A binder at this site must cover an exposed hydrophobic surface while accommodating the charged side chains around it. Burying nonpolar groups is generally favorable, but burying a charge without a partner is costly, and here the two lie close together. The target is a NifU N-terminal domain-containing protein from Marfavirus, annotated for NIF system iron-sulfur cluster assembly, and the binder is an antibody Fv.

Target sequence: MKTVEIQRHIIAHVQVEVSNGYTQDLMIEVRGSTIFFRSRGKCTECNTMAAKAHAGKAINAAVALIPEMCDYERNEIGRLVLGLI

Starting antibody: VH: EVQLVESGGGLVQPGGSLRLSCATSGYTFTSYVIHWMRQAPGKGLEWVAGIAPKFRLTSHNQRFMDRFTISVDKSTSTAYMQMNSLRAEDTAVYYCARLDVPYDNEAIKYFDVWGQGTLVTVSS VL: DIQMTQSPSSLSASVGDRVTITCRASQDIDGELNWYQQKPGKAPKLLIYYADRLQSGVPSRFSGSGSGTDYTLTISSLQPEDFATYYCQQVEATPWTFGQGTKVEIK

Backbone model:
């Protein structure tokens, strides 16, 4: 259907490493031009175009939910999200 | 040495299904993104879909989104593409390729390693 | 979708010639363009990424340039092993798209 664009709704559920070796649940959802991050009943977001311009936008959204996330996990979120959009 | 090896191609009738494999070696599987491209005989390249194995997060060319799905097996460092409801127009060589995004926070993306390809022929 | 148009579709040149291939995007892609070489029966090989950055192991006779919508691949002195088809690819927005290809033939 050329007159209707249906964005793929992508949901990923991961456990990310935080300080002291513990893990925390993170949900990543792409809906339209927005990337949502959810953890512990909270939600943050960034725009896909902003994330393409600067991987730090996706990292900042995730860190706002899980400020104790280790540096490796933060960098991986940014890099790997960019590899899909 | 980094290697990607596709397998699972072959001859299938219209309406049939195939599962392609992309076996990877020589690098940390969860540190890169894997994408599938295809090339019909005598034609150019077309992006099909990609997956970040660490998160199992996927991205699809909407042209294929209802028929092709991708997945990974982290324990064997292998990516898969399940192709259903195949049509003659899906006849192509299918490639998997590794995508890198450098750590310097630039939005630089490139496919630095490709597999050799696996041929899928869909004919009556 | 962003359409990528290459020119020319094919060309013939002699060893030692300077070869220029152009790629035009239907909208600004902000330098997010890669160049690949493909020989018959082989997978594509990355030559240039981010418009003008040379991939490791690629001969320095290959170079890329351009910005906005217009991009160029140059081979400064064509060698016999450069007989291949060349593709540009934009990675600015999904679906990521390739040009239709430019076949380079050695006279």
């Amino acid at each position: 259907m050329k007159t209707v664009e249906i964005q793929r709704h992508i949901i990923a559920h991961v456990q990310v490493e935080v300080s002291n070796g513990y893990t925390q649940d993170l949900m990543i959802e792409v809906r339209g031009s927005t990337i949502f991050f959810r953890s512990r009943g909270k939600c943050t977001e960034c725009n896909t175009m902003a994330a393409k311009a600067h991987a730090g936008k996706a990292i900042n959204a995730a860190v706002a939910l899980i400020p104790e996330m280790c540096d490796y996990e933060r960098n991986e979120i940014g890099r790997l999200v960019l590899g899909l959009i | 040495e980094v290697q990607l090896v596709e397998s699972g191609g072959g001859l299938v009738q219209p309406g049939g299904s195939l599962r392609l494999s992309c076996a990877t070696s020589g690098y940390t599987f969860t540190s890169y993104v894997i994408h599938w491209m295809r090339q019909a005989p005598g034609k150019g390249l077309e992006w099909v879909a990609g997956i970040a194995p660490k998160f199992r997060l996927t991205s699809h060319n909407q042209r294929f989104m209802d028929r092709f799905t991708i997945s990974v097996d982290k324990s064997t460092s292998t990516a898969y593409m399940q192709m259903n409801s195949l049509r003659a127009e899906d006849t192509a060589v299918y490639y998997c390729a590794r995508l890198d995004v450098p750590y310097d926070n630039e939005a630089i993306k490139y496919f630095d390693v490709w597999g050799q390809g696996t041929l899928v022929t869909v004919s009556s | 979708d962003i359409q990528m148009t290459q020119s020319p579709s094919s060309l013939s040149a002699s060893v030692g010639d300077r070869v220029t291939i152009t790629c035009r995007a239907s909208q600004d892609i902000d330098g997010e363009l890669n160049w690949y070489q493909q020989k018959p029966g082989k997978a594509p090989k990355l030559l240039i990424y981010y418009a003008d950055r040379l991939q490791s192991g690629v001969p320095s006779r290959f170079s890329g340039s351009g910005s906005g919508t217009d991009y160029t691949l140059t081979i400064s002195s064509l060698q016999p092993e450069d007989f291949a088809t060349y593709y540009c690819q934009q990675v600015e927005a999904t679906p990521w798209t390739f040009g239709q290809g430019t076949k380079v033939e050695i006279k």

All structures here are computed, and each stated effect on binding reflects a model's assessment of the predicted interface rather than a measurement. Antibody residues are marked HC (heavy chain) or LC (light chain) and numbered sequentially along each chain; unmarked residues belong to the target.

The starting antibody lies across a helix bearing Arg79, Leu80, Gly83 and Leu84. Its second heavy-chain binding loop, CDR-H2, reaches the neighboring strands, CDR-H3 meets Arg79, and CDR-L3 contacts Lys52 and Ile85. Each mutant is built from and compared with the reference, the best design up to that point.

The mutant HC Ala52Ser, in CDR-H2, is predicted to bind worse. The alanine methyl rests against Leu84, whereas the serine mutant has no reliably modelled binding geometry. A plausible reason is that the hydroxyl gives up water without finding a hydrogen-bond partner beside the leucine.

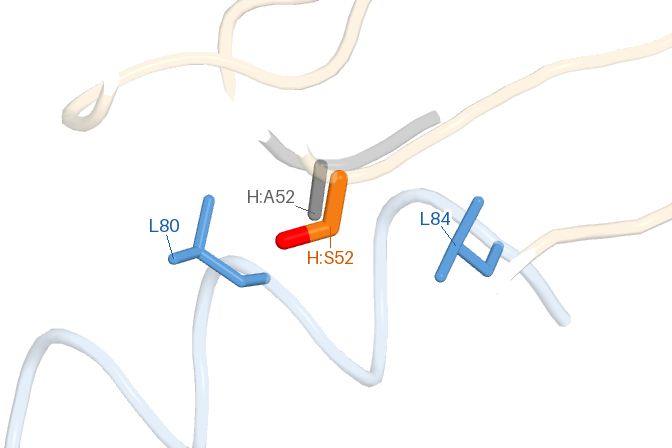
HC Ala52Ser beside target Leu80 and Leu84, with the old side chain in gray, the new one in orange and target residues in blue. Here and below, any dashes link polar atoms that lie close in one sampled model; the description keeps to bonds found in a majority of the models.

Combining HC Ala52Pro, HC Leu57Lys, HC Ser59Asp and HC Asp100Gly gives a far lower predicted affinity. In the reference, HC Ala52, HC Leu57 and HC Ser59 all touch Leu84, the serine also hydrogen bonds to its backbone, and HC Asp100 forms a salt bridge with Arg79. The mutant cannot be placed with confidence. Two new charges at a nonpolar surface, a constrained backbone and a missing ion pair could each contribute.

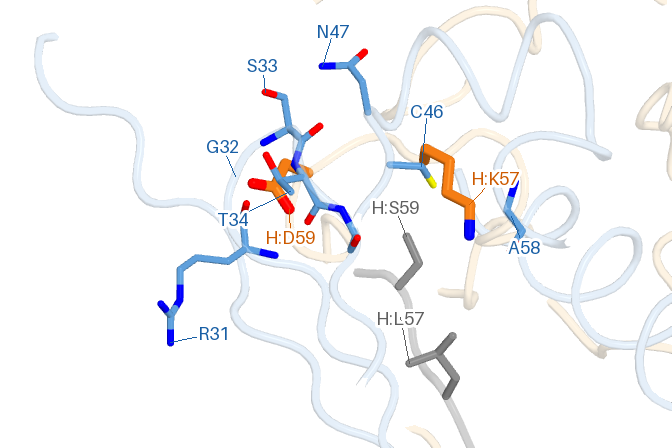
HC Leu57Lys and HC Ser59Asp, with the mutant laid onto the reference pose, shown with target residues including Arg31, Ser33, Ile35 and Cys46.

HC Gly50Glu is expected to reduce affinity sharply. This CDR-H2 glycine only grazes Leu84, and with glutamate no dependable complex emerges. The space probably cannot accommodate a long, charged side chain.

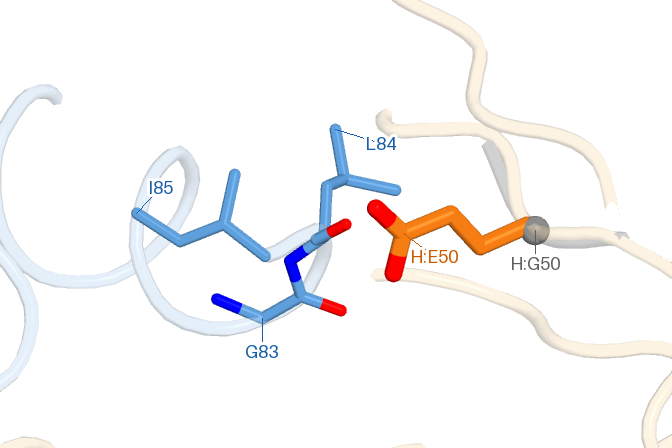
HC Gly50Glu, with the mutant laid onto the reference pose, near target Gly83, Leu84 and Ile85.

With HC Lys54His, predicted affinity is lower. The lysine pairs with Glu73 and lies along Glu76 and Leu80; the histidine mutant's orientation is uncertain. Shorter and mostly neutral, histidine is presumably a poorer match for this acidic edge.

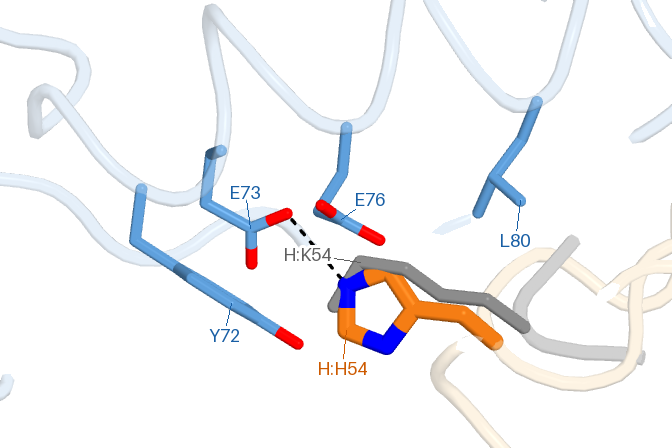
HC Lys54His with target Tyr72, Glu73, Glu76 and Leu80.

The CDR-H3 mutant HC Glu106Trp is predicted to bind better. Glutamate makes no persistent contact, but tryptophan lies against Ala55, Gly56, Ile59, Asn75, Gly78, Arg79 and Leu82. The small alanine and glycines appear to leave a hollow in which a broad ring can bury its surface. Elsewhere, LC Glu32 gains a salt bridge with Lys52 and HC His35 reaches Leu84, while HC Val101 loses Leu82. This mutant becomes the reference.

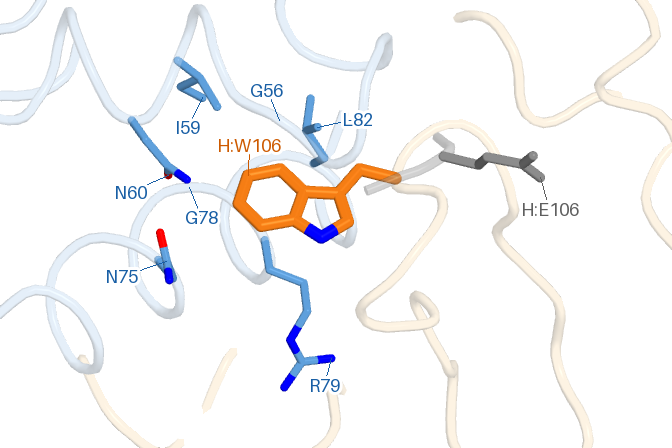
HC Glu106Trp, with the old binder laid onto the new pose, among target residues including Gly56, Ile59, Gly78, Arg79 and Leu82.

A mutant carrying HC Ala52Val, HC Arg56Gly, HC Trp106Phe and LC Thr94Ile is predicted to bind worse. Phenylalanine keeps Ala55, Gly78, Arg79 and Leu82 but loses Gly56, Ile59 and Asn75. HC Val52 fits more closely against Leu80 and Leu84, LC Ile94 retains Ile85, and neither residue at HC 56 engages the target. The smaller ring is a likely cause, although it is not tested alone.

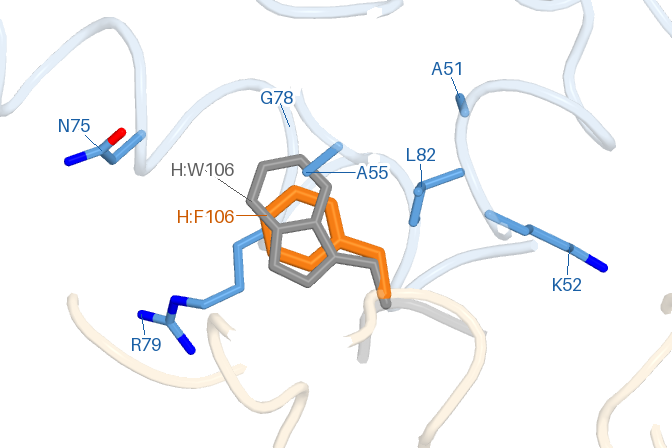
HC Trp106Phe with target residues including Ala55, Gly78, Arg79 and Leu82.

Together, HC Gly50Ala, HC Leu99Ser, HC Tyr103Asp and LC Thr94Ser are expected to reduce affinity. HC Asp103 replaces tyrosine's packing against Arg79 with a salt bridge, but also approaches the like charge of Glu76. HC Ala50 still skims Leu84, HC Ser99 has less contact with Gly83, and LC Ser94 trades packing on Ile85 for a backbone hydrogen bond. HC His35 also loses its hydrogen bond to the Gly83 backbone. The new polar interactions apparently fail to offset these costs.

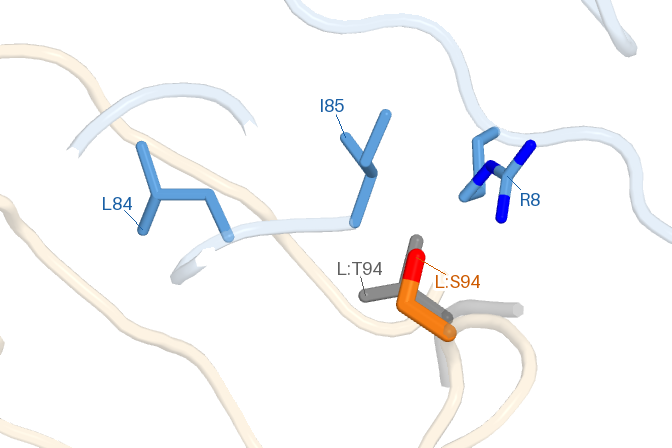
LC Thr94Ser with target Arg8, Leu84 and Ile85.

Predicted affinity is higher with HC Ala52Val, HC Phe55Tyr, HC Leu57Met and LC Trp96Phe. Valine again fills out the contact with Leu80 and Leu84. Tyrosine keeps the ring against Val14, Ile77 and Leu80 and adds a hydrogen bond to Glu73. Flexible methionine gives up Val14 but extends to Ile10, Val81 and Leu84, retaining Ala12 and Ile28. LC Phe96 surrenders most of tryptophan's contacts, including a hydrogen bond to the Ile85 backbone. The CDR-H2 gains may outweigh that loss, though individual contributions are unresolved. All four substitutions enter the reference.

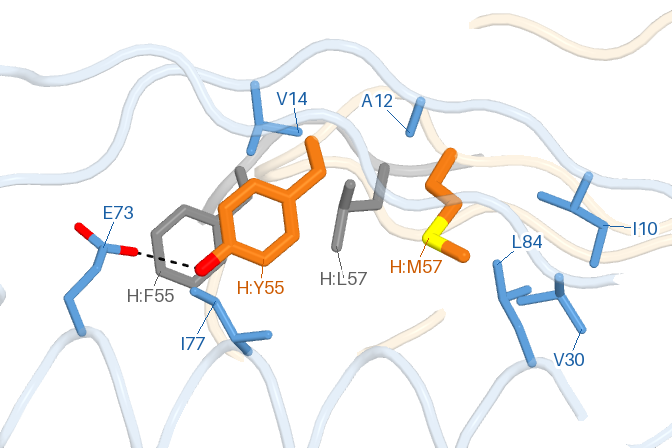
HC Phe55Tyr and HC Leu57Met with target residues including Ile10, Ala12, Val14, Glu73, Ile77 and Leu84.

The pair HC Gly50Asn and HC Ser59Thr is predicted to bind much worse. Asparagine forms a hydrogen bond to the Gly83 backbone, but HC His35 loses its own, and threonine lacks serine's bond to the Leu84 backbone. The antibody shifts on the target, suggesting that added bulk near the end of the helix disturbs the fit.

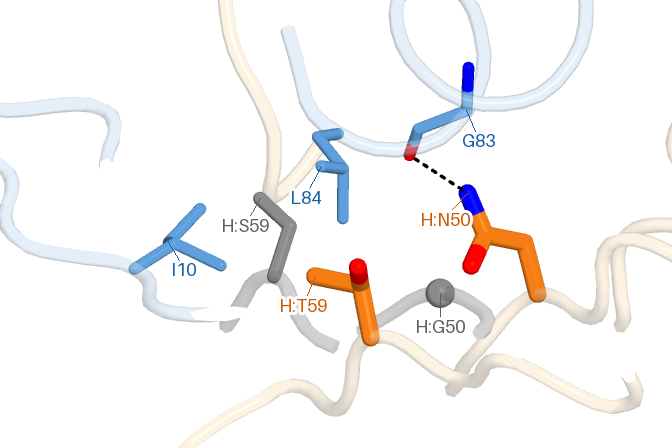
HC Ser59Thr and HC Gly50Asn with target Ile10, Gly83 and Leu84.

Predicted affinity also falls steeply for HC Gly50Leu, HC Phe55's successor substitution HC Tyr55Ile, HC Thr58Pro and HC Tyr103Ser. These remove the tyrosines that hydrogen bond to Glu73 and Glu76 and alter two residues lightly touching Leu84. No trustworthy arrangement is found, so the causes cannot be separated, but crowding at HC 50 would fit the earlier results.

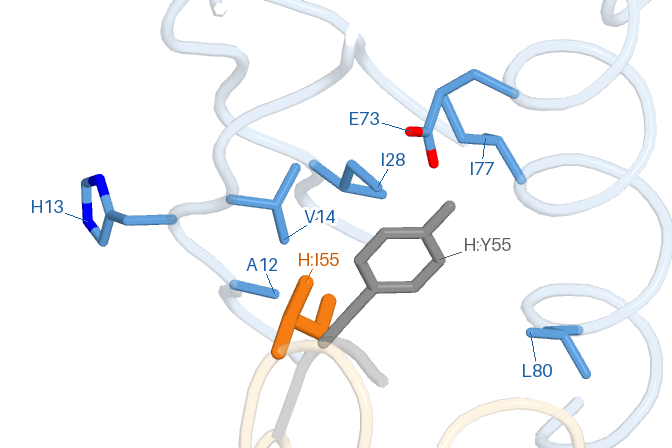
HC Tyr55Ile, with the mutant laid onto the reference pose, near target residues including Val14, Ile28, Glu73, Ile77 and Leu80.

HC Leu99Val with LC Ala93Pro is expected to enhance affinity. Valine has less contact with Gly83 than leucine, and proline merely brushes Arg8 as well as Ile85. HC Trp106 exchanges Asn75 for Lys52 and HC Lys109 reaches Gly83, while hydrogen bonds from HC Ser31 and HC Ser59 disappear. The contacts offer no clear explanation, although proline may stiffen CDR-L3. Both substitutions are carried forward.

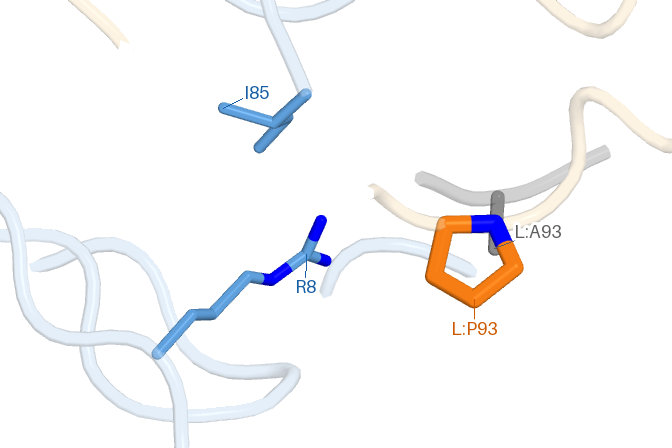
LC Ala93Pro with target Arg8 and Ile85.

The mutant with HC Val52Ile and HC Asp100Thr is predicted to bind better. Isoleucine keeps Leu80 and Leu84 and takes over Val81 from HC Met57. Threonine replaces the salt bridge to Arg79 with a hydrogen bond, and HC Val101 regains Leu82. Fuller packing may be responsible, or a neutral partner for Arg79 may cost less to desolvate. This pair defines the new reference.

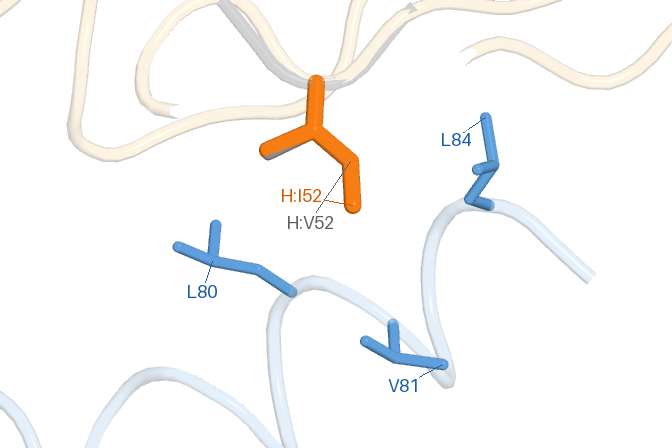
HC Val52Ile with target Leu80, Val81 and Leu84.

For HC Tyr32Leu, HC Ile52Val, HC Tyr103Trp and LC Phe96Leu, predicted affinity is far lower. HC Tyr103 hydrogen bonds to both Glu76 and Arg79, whereas tryptophan only skims Asn75 and Arg79. HC Val52 falls short of Val81, LC Leu96 loses Ile85, and HC 32 remains marginal beside Leu80. HC Thr100 also loses its bond to Arg79, so a weakened network around this arginine may be part of the cause.

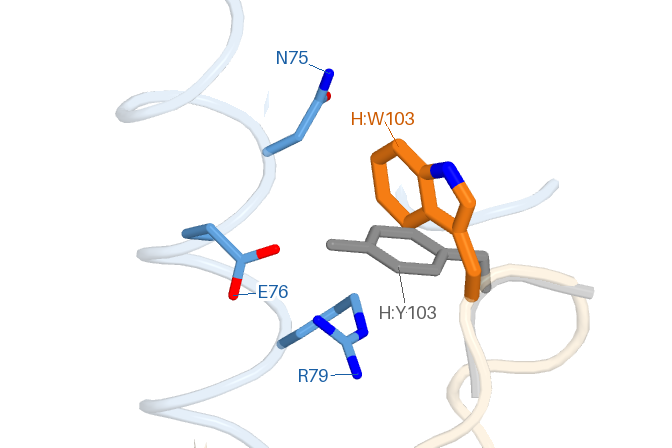
HC Tyr103Trp with target Asn75, Glu76 and Arg79.

Introducing HC Val33Ile and HC Pro102Glu is expected to reduce affinity. In CDR-H1, isoleucine preserves valine's contacts with Leu80, Gly83 and Leu84. Glutamate loses proline's light touch on Arg79, and its neighbors change: HC Val101 loses its backbone hydrogen bond to Arg79, and HC Tyr103 leaves Glu76. Proline may therefore help hold CDR-H3 in shape.

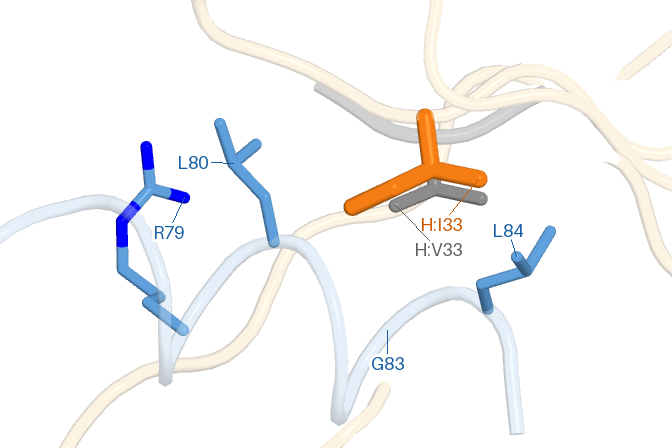
HC Val33Ile with target Arg79, Leu80, Gly83 and Leu84.

The double mutant HC Ile52Trp and HC Val101Trp is predicted to bind far worse. Isoleucine fits against Leu80, Val81 and Leu84, and valine against Arg79 and Leu82; with two tryptophans, the binding mode is unresolved. One or both rings are probably too large for positions already close to the helix.

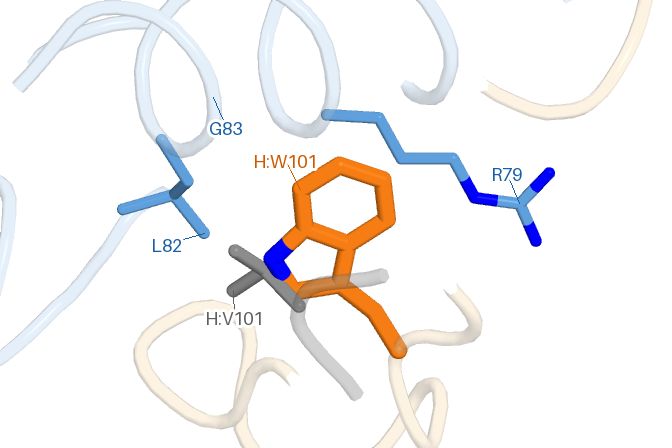
HC Val101Trp with target Arg79, Leu82 and Gly83.

HC Tyr32Met with HC Val33Ile leaves predicted affinity essentially unchanged, and the reference stands. Methionine loses tyrosine's faint contact with Leu80, while isoleucine keeps Leu80 and Gly83 but not Leu84. Gains at HC Met57 and HC Val99 accompany losses at HC Thr100 and HC Val101. Tolerance of isoleucine here suggests, without proving, that HC Pro102Glu caused the earlier decline.

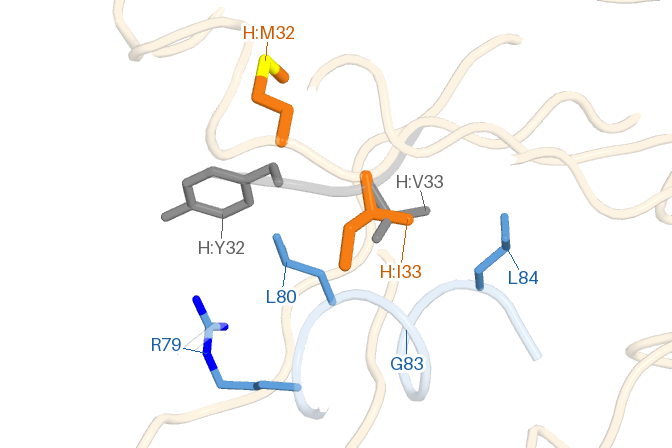
HC Val33Ile and HC Tyr32Met with target Arg79, Leu80, Gly83 and Leu84.

The best design overall carries HC Ala52Ile, HC Phe55Tyr, HC Leu57Met, HC Leu99Val, HC Asp100Thr, HC Glu106Trp, LC Ala93Pro and LC Trp96Phe. Its interface is modelled with confidence, and it is predicted to bind far better than the starting antibody.

Final antibody: VH: EVQLVESGGGLVQPGGSLRLSCATSGYTFTSYVIHWMRQAPGKGLEWVAGIIPKYRMTSHNQRFMDRFTISVDKSTSTAYMQMNSLRAEDTAVYYCARVTVPYDNWAIKYFDVWGQGTLVTVSS VL: DIQMTQSPSSLSASVGDRVTITCRASQDIDGELNWYQQKPGKAPKLLIYYADRLQSGVPSRFSGSGSGTDYTLTISSLQPEDFATYYCQQVEPTPFTFGQGTKVEIK

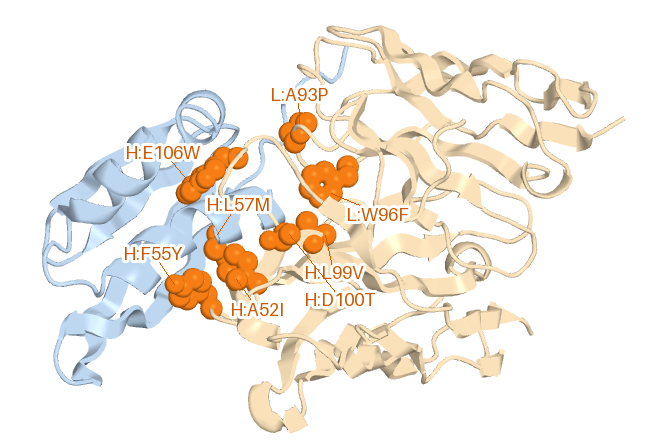
The whole final complex, with the target in pale blue, the binder in pale orange and side chains that differ from the start as orange spheres.

The predictions favor nonpolar side chains sized to the available space. Tryptophan at HC 106, the one gain traced to a single substitution, covers the hollow around Ala55, Gly56, Ile59 and Gly78. Medium-sized aliphatic residues suit the helix and adjacent strands, with HC Val33, HC Ile52 and HC Met57 surrounding Leu84. Near Gly83 and Leu84, the favored arrangement keeps HC Gly50, a small HC Ser59 and the backbone hydrogen bond from HC His35.

At the charged rim, the predictions favor HC Lys54 and HC Tyr55 beside Glu73, HC Tyr103 spanning Glu76 and Arg79, and further hydrogen bonds to Arg79 from HC Thr100 and the HC Val101 backbone. LC Glu32 and LC Glu92 pair with Lys52, while LC Thr94 and LC Phe96 cover Ile85. The predictions argue against polar or charged groups on the hydrophobic face, any side chain at HC 50, oversized rings close to the helix, and replacement of HC Pro102 or the rim tyrosines, though most of these cautions rest on combined substitutions.